# Mutating a minibinder against a ParA family protein

The target was a ParA family protein from Bacteroidota.

Target sequence: MKTIIAIKNSGNKGKTEIARKLANLLVEVHSDFKPIYPIPFNILKETDFSIVLKIDEKIVGIESQGDPGTNLKTRLETLILEYNCDLIICTCRSRGETVRSISAIANLHKFQTIWDSTYESKICHEEINKLKAEHLYDLMKKLKLT

Starting binder sequence: PRQLSAAERRRRAMRRMRQIKREVQEDAGRMTRRERREQAEWLIELKRLMMERVRREIREQRARARQ

A model of the two together, with the target as the first chain:
């Protein structure tokens, strides 16, 4: 079943870092991993990033930029139509344009949506974001999305 | 059943790291200087994260053995 997991929260809540940690975890743990995009393959360290990779016969996209005014709808359409992603992890704000874009794309292309968020803490941001990424990966495994 | 030693876990992580490098660096000669620098920075960070996970696994294994 084709799925979009949207990490939804307001700005500066660690959404991009969770997506980054998840992307790195996928590359580390899947020995059958094949990079598809970008060319050359890279998970940028200090900025938003977009990747496509193949694992377990699934095409997985991770799109970390989820702010308004960034053409999120178009970027998600590219992941679906040009890269044929079966699973997309993206970010968005709590309401507004980005949530509507994800809902519209999922409806048009018959994707299920899982609406997720972040764990919020003023202490141990790095650790809490790492744990959130690990929990999200476990969710993906248990639902057989990868 | 025998669990992996700390040394074996580190060796497996380093083999995995070499495998990843091979997959992502097939076109290294076509990369710009900026692209090479950015990918190198990512690979260094990936190695750091991988080794942190290896250390955590070793600690968890030792904790279970004490129970």
């Amino acid at each position: 079943m084709k799925t979009i997991i949207a990490i939804k929260n307001s700005g500066n809540k660690g959404k991009t870092e969770i997506a980054r940690k998840l992307a790195n975890l996928l590359v580390e743990v899947h020995s059958d991993f094949k990079p598809i995009y970008p060319i050359p393959f890279n998970i940028l360290k200090e900025t938003d990033f977009s990747i496509v990779l193949k694992i377990d016969e699934k095409i997985v996209g991770i799109e970390s930029q989820g702010d308004p005014g960034t053409n999120l709808k178009t970027r998600l359409e590219t992941l679906i139509l040009e890269y044929n992603c079966d699973l997309i992890i993206c970010t968005c704000r709590s309401r507004g344009e980005t949530v509507r874009s994800i809902s519209a794309i999922a409806n048009l292309h018959k994707f299920q949506t899982i609406w997720d968020s972040t764990y919020e803490s003023k202490i141990c941001h790095e650790e809490i974001n790492k744990l959130k990424a690990e929990h999200l990966y476990d969710l993906m495994k248990k639902l057989k999305l990868t | 059943p025998r669990q992996l030693s700390a040394a074996e876990r580190r060796r497996r992580a380093m083999r995995r790291m070499r495998q990843i490098k091979r997959e992502v660096q097939e076109d290294a000669g076509r990369m710009t200087r900026r692209e090479r620098r950015e990918q190198a920075e990512w690979l260094i960070e990936l190695k750091r994260l991988m080794m942190e996970r290896v250390r955590r696994e070793i600690r968890e294994q030792r904790a279970r053995a004490r129970q």

All structures and binding outcomes here were computed rather than measured.

## I20E

I20E was flagged for a large predicted loss of affinity. In the binder's first helix, I20 had rested against target V27, and the variant could not be placed reliably. Glutamate probably suited this nonpolar contact poorly, since burying a charge costs it water. The starting sequence remained the working design.

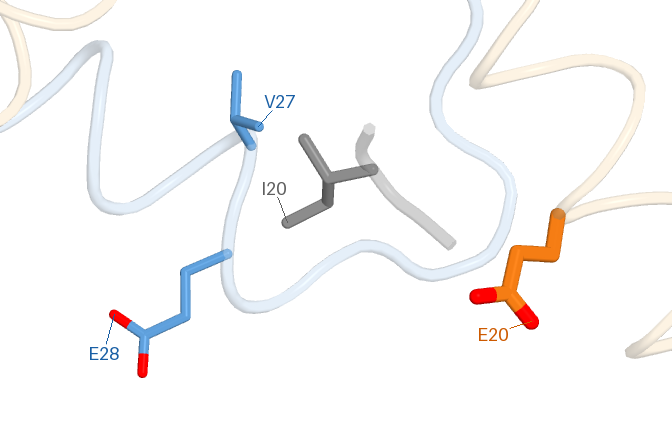
I20E is overlaid on the earlier pose near target V27 and E28, with the old side chain gray, the new one orange and target residues blue. Each close-up shows one of several predicted models, with close polar atoms joined by dashes; the text follows the consensus of the predictions, so the two can differ.

## E23I/M50A

E23I/M50A appeared to boost predicted binding and became the working design. At binder position 23, isoleucine gave up a salt bridge to target K34, kept contact with F33 and added P35, both natural partners for a hydrocarbon side chain. In the second helix, A50 still touched target E28, as methionine had. Binder I20 and A28 also gained contacts, with target F33 and P40 respectively. Neither mutation could be credited alone.

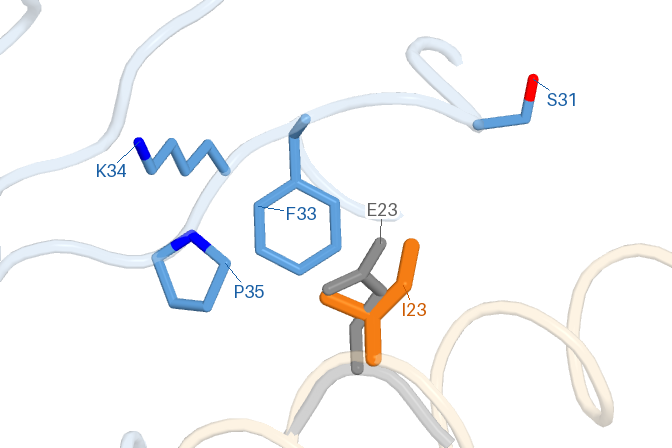
E23I is shown with target S31, F33, K34 and P35.

## D27A

With D27A, the binder was predicted to bind better, and the mutation was carried forward. The first-helix aspartate had lain against target P35, whereas alanine only grazed P35 and I39. Removing a charge from beside nonpolar residues may have helped, as may alanine's preference for helices. Elsewhere, binder R16 gained a salt bridge to target E28, and binder I20 lost target F33.

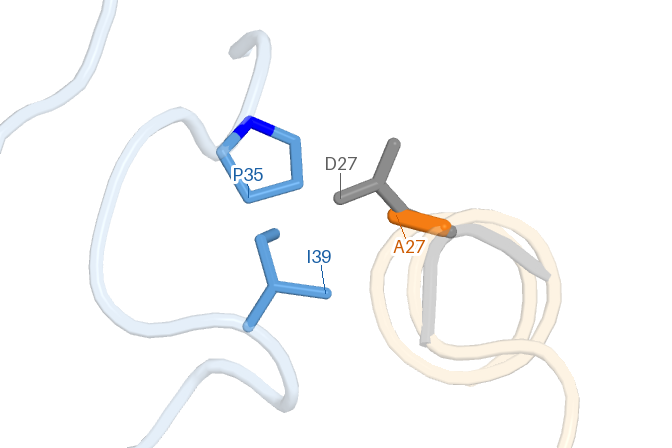
D27A is shown with target P35 and I39.

## L46E

Introduced into the working design, L46E was a major setback for predicted binding. Binder L46, in the second helix, had packed against target N24, and no dependable complex emerged with glutamate. Although N24 is polar, the site seemed to favor nonpolar packing over a charge.

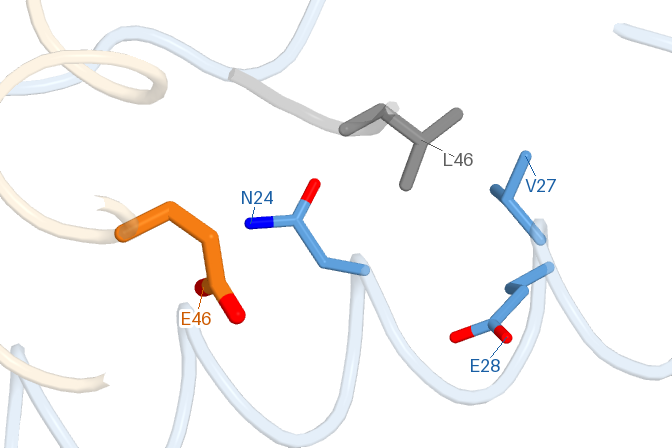
L46E is overlaid on the earlier pose near target N24, V27 and E28.

## E45R

After E45R, the complex was expected to form about as readily, and the working design was retained. Binder E45 had formed a salt bridge with target K45. Arginine instead lay along that lysine and hydrogen-bonded to the backbone of target I43, perhaps compensating for the lost charge pair.

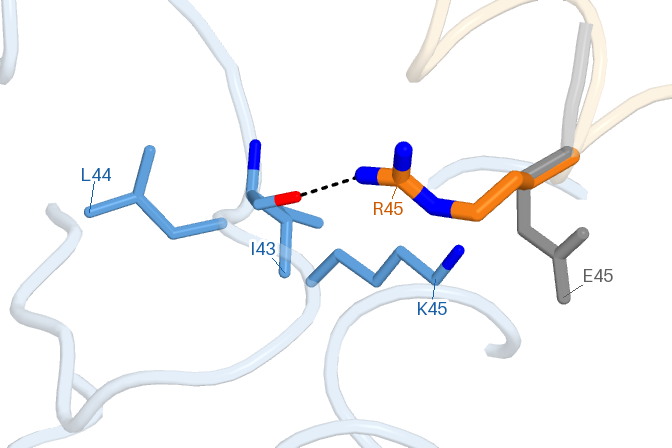
E45R is shown with target I43, L44 and K45.

## P1Q/T32S

Engineering in P1Q/T32S made the binder a far looser partner in the prediction. Both binder residues sat in loops without steady target contact, yet the variant had no trustworthy binding position. The contacts offered no explanation.

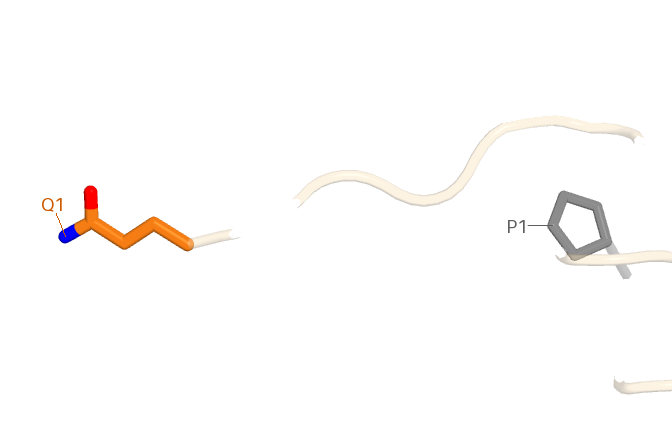
P1Q is overlaid on the earlier pose, with no target residue close enough to draw.

## R16F/A27E

R16F/A27E was flagged for a steep drop in predicted affinity. Binder R16, in the first helix, had held target E28 through a salt bridge and a backbone hydrogen bond. Phenylalanine made neither, though it packed against target V27, E28 and S31. Binder E27 returned an acid to the side of target P35. Either mutation could have been responsible, and neighboring contacts also rearranged.

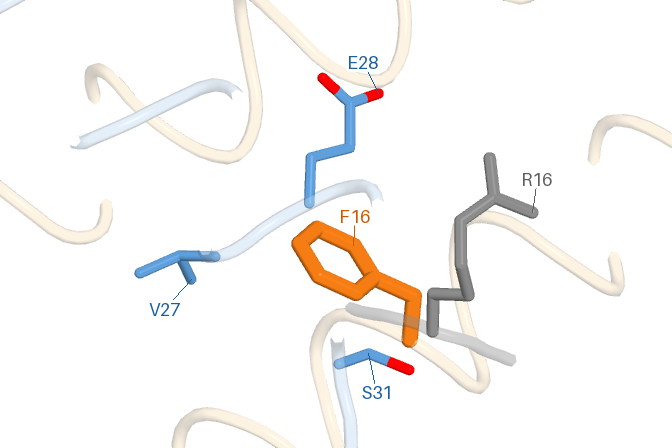
R16F is shown with target V27, E28 and S31.

## Q39R/L46G

Q39R/L46G appeared to compromise predicted binding severely, leaving no credible pose. Binder Q39 had hydrogen-bonded to the backbone of target F41, a geometry the longer arginine might not reproduce. Glycine removed the side chain that met target N24 and could also have destabilized the second helix.

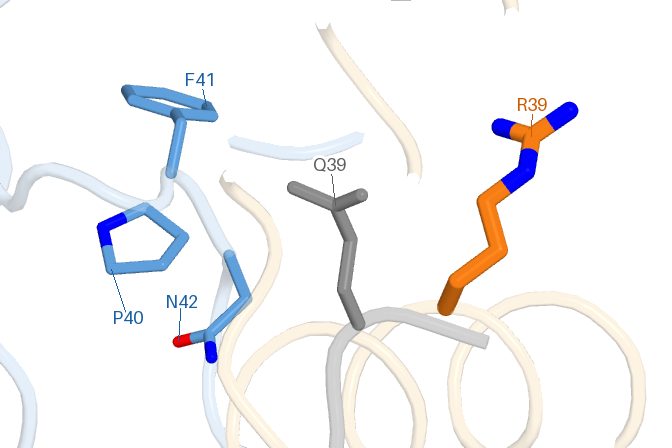
Q39R is overlaid on the earlier pose near target P40, F41 and N42.

## E35M

With E35M, the binder was predicted to bind much worse. Binder E35, early in the second helix, had packed against target P40. Methionine might seem a good partner for proline, but the complex could no longer be modelled with confidence, and the contacts did not reveal why.

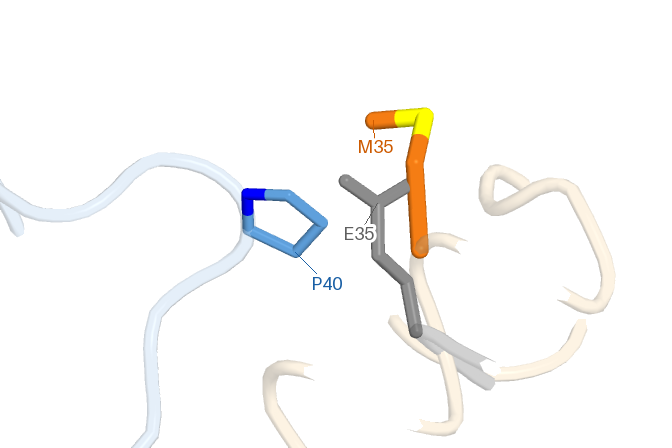
E35M is overlaid on the earlier pose near target P40.

## R56V

Introducing R56V was a large setback for modelled binding. Binder R56, in the second helix, had formed a salt bridge with target E134 despite the nearby positive charge of K130. The short, neutral valine made no lasting contact. The pose shifted, and binder R16 lost its salt bridge to target E28 while binder Q19 lost target S31, suggesting that R56 helped position the whole binder.

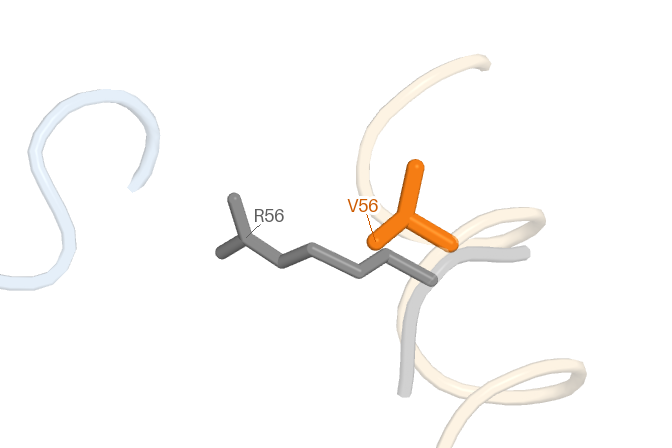
R56V is shown with the old binder overlaid on the new pose and no target residue close enough to draw.

## E35Q

The E35Q complex was predicted to form about as readily, so the working design stood. Glutamine preserved the packing against target P40, and the loss of the salt bridge between binder R16 and target E28 carried no evident cost. Taken with E35M, this suggested that binder position 35 needed glutamate's shape or polarity rather than its charge.

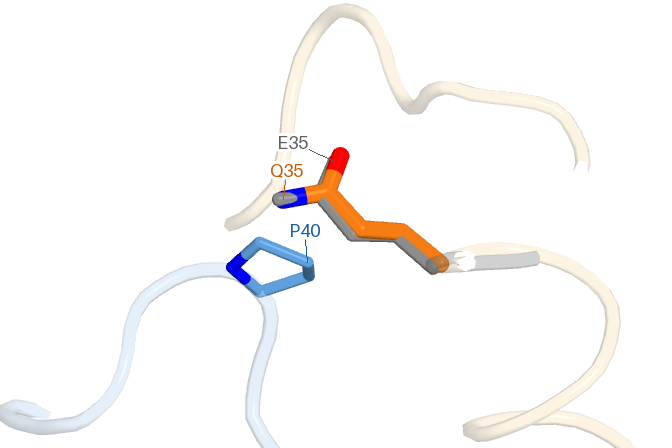
E35Q is shown with target P40.

## A27N/W42F

A27N/W42F gave the target a much looser predicted partner. Binder W42, in the second helix, had hydrogen-bonded to target N24 and packed against V27, F41, N42 and I43. Phenylalanine, which lacks the indole NH, lost N24 and V27 while reaching L44. Binder N27 hydrogen-bonded to the backbone of target P35 and touched I39, and the pose shifted. Losing tryptophan was a plausible cause, though it was not tested alone.

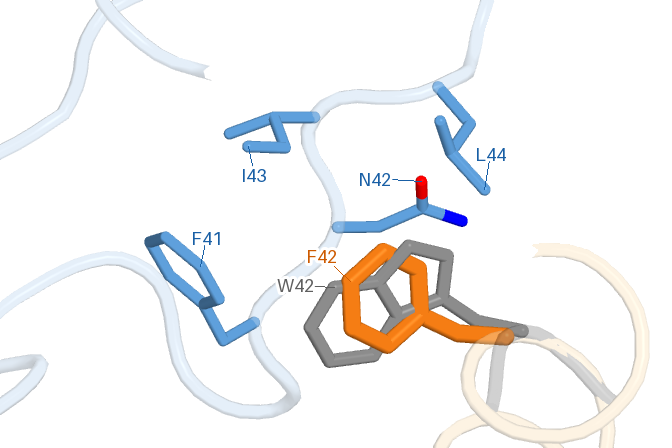
W42F is shown near target F41, N42, I43 and L44, with the old binder overlaid on the new pose.

## G29D

G29D was flagged for a large computed loss of affinity. Neither residue at this binder loop position made steady target contact, yet the binder adopted a different pose. Glycine may have allowed a turn between the helices that aspartate disfavored.

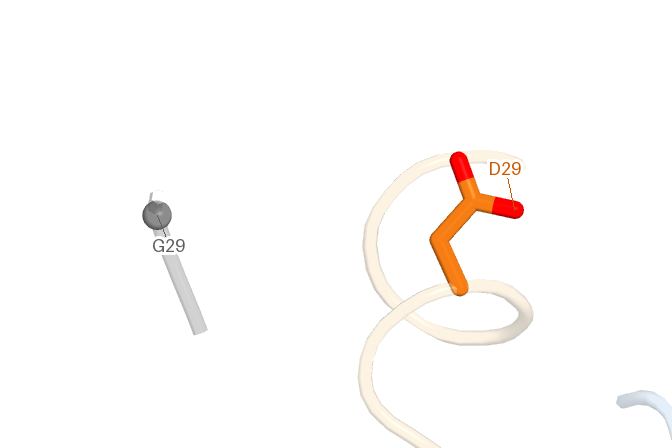
G29D is shown with the old binder overlaid on the new pose and no target residue close enough to draw.

## I23T/R53Y

I23T/R53Y appeared to weaken predicted binding sharply, and no reliable pose was found. Threonine reduced the nonpolar surface with which binder I23 had met target D32 and P35. Tyrosine could not replace the salt bridge from binder R53 to target E28. Either loss might have sufficed.

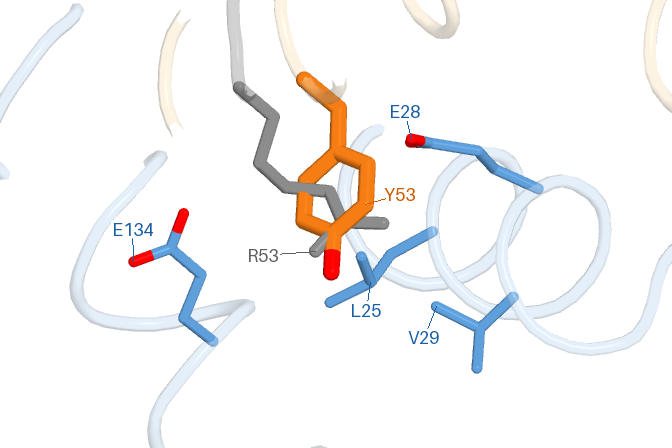
R53Y is overlaid on the earlier pose near target L25, E28, V29 and E134.

## A27N/Q39A

With A27N/Q39A, the binder was expected to bind far worse, and its placement became uncertain. Alanine at binder position 39 could not supply glutamine's hydrogen bond to the backbone of target F41, while asparagine put a polar group near target P35 and I39. Their separate effects were unresolved.

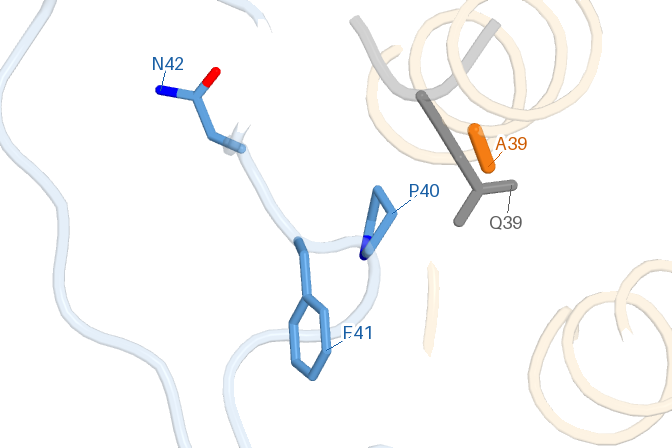
Q39A is shown with target P40, F41 and N42.

## R56I

Introduced alone, R56I was a severe setback for predicted binding and yielded no convincing complex. Like valine, isoleucine could not pair with target E134. Relieving the like-charge encounter with target K130 apparently did not make up for that loss.

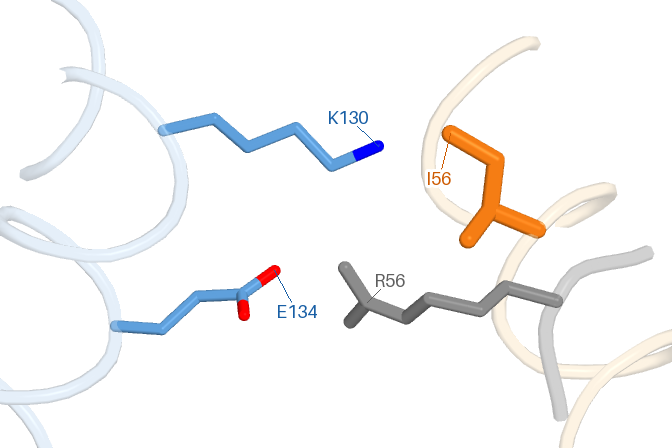
R56I is overlaid on the earlier pose near target K130 and E134.

## E45L/L46I

After E45L/L46I, the complex was predicted to form far less readily, with no well-defined pose. Binder L45 could not form the salt bridge to target K45, although E45R had shown that bridge to be replaceable. Isoleucine at binder position 46 branches closer to the backbone than leucine and may have fitted poorly against target N24. Neither mutation was isolated.

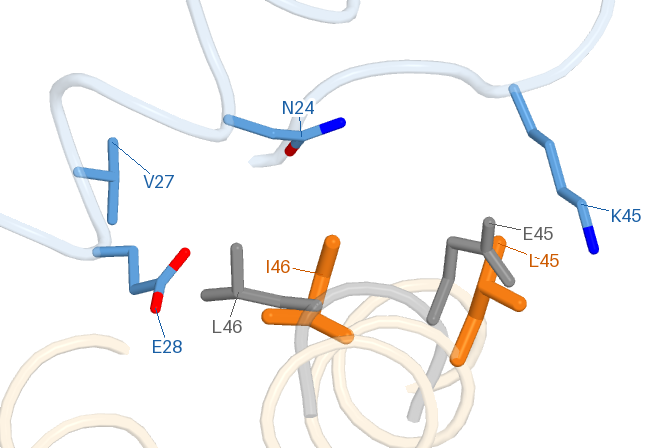
E45L/L46I is overlaid on the earlier pose near target N24, V27, E28 and K45.

## A28V

A28V made the binder a much looser partner in the model, and it could not be positioned reliably. Binder A28, at the end of the first helix, had packed against target P40. Valine's extra bulk may have crowded that contact or strained the helix.

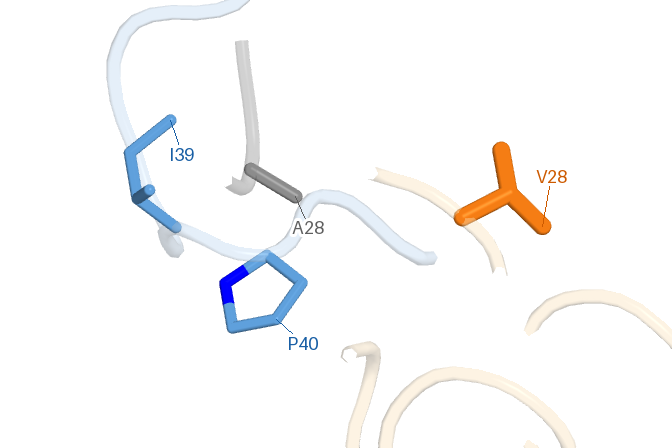
A28V is overlaid on the earlier pose near target I39 and P40.

## The final design

The best design carried E23I/D27A/M50A. It was predicted to bind far better than the starting sequence, with a confidently modelled interface.

Final binder sequence: PRQLSAAERRRRAMRRMRQIKRIVQEAAGRMTRRERREQAEWLIELKRLAMERVRREIREQRARARQ

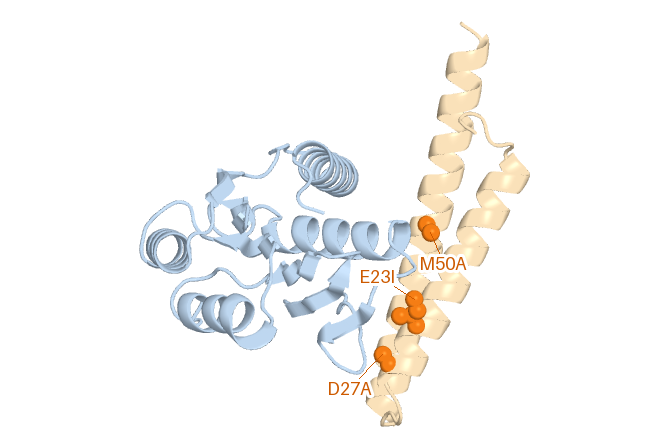
The final complex is shown with the target pale blue, the binder pale orange and the side chains that differ from the start as orange spheres.

## What the target wanted from a binder

The predictions favored nonpolar packing at the core of the site: binder I20 against target V27, and binder L46 against target N24. Glutamate at either position was strongly disfavored. Binder V24, against target F33 and F41, and L49, against target N24, extended this surface but were never varied. Beside target P35, I39 and P40, the models preferred small alanines at binder positions 27 and 28, where aspartate and valine, respectively, did worse. Binder I23 and A50 were favored as a pair.

Among polar contacts, the clearest predicted preference was for binder R56 opposite target E134, where branched hydrophobic residues should be avoided. Binder W42, Q39, R16 and R53 supplied hydrogen bonds or salt bridges to target N24, F41 and E28. They appeared worth keeping, though each was changed only alongside another mutation.

The predictions tolerated glutamate or arginine at binder position 45, and glutamate or glutamine, but not methionine, at position 35. They also favored keeping glycine at binder position 29 and cautioned against assuming that a loop residue without target contacts is free to change.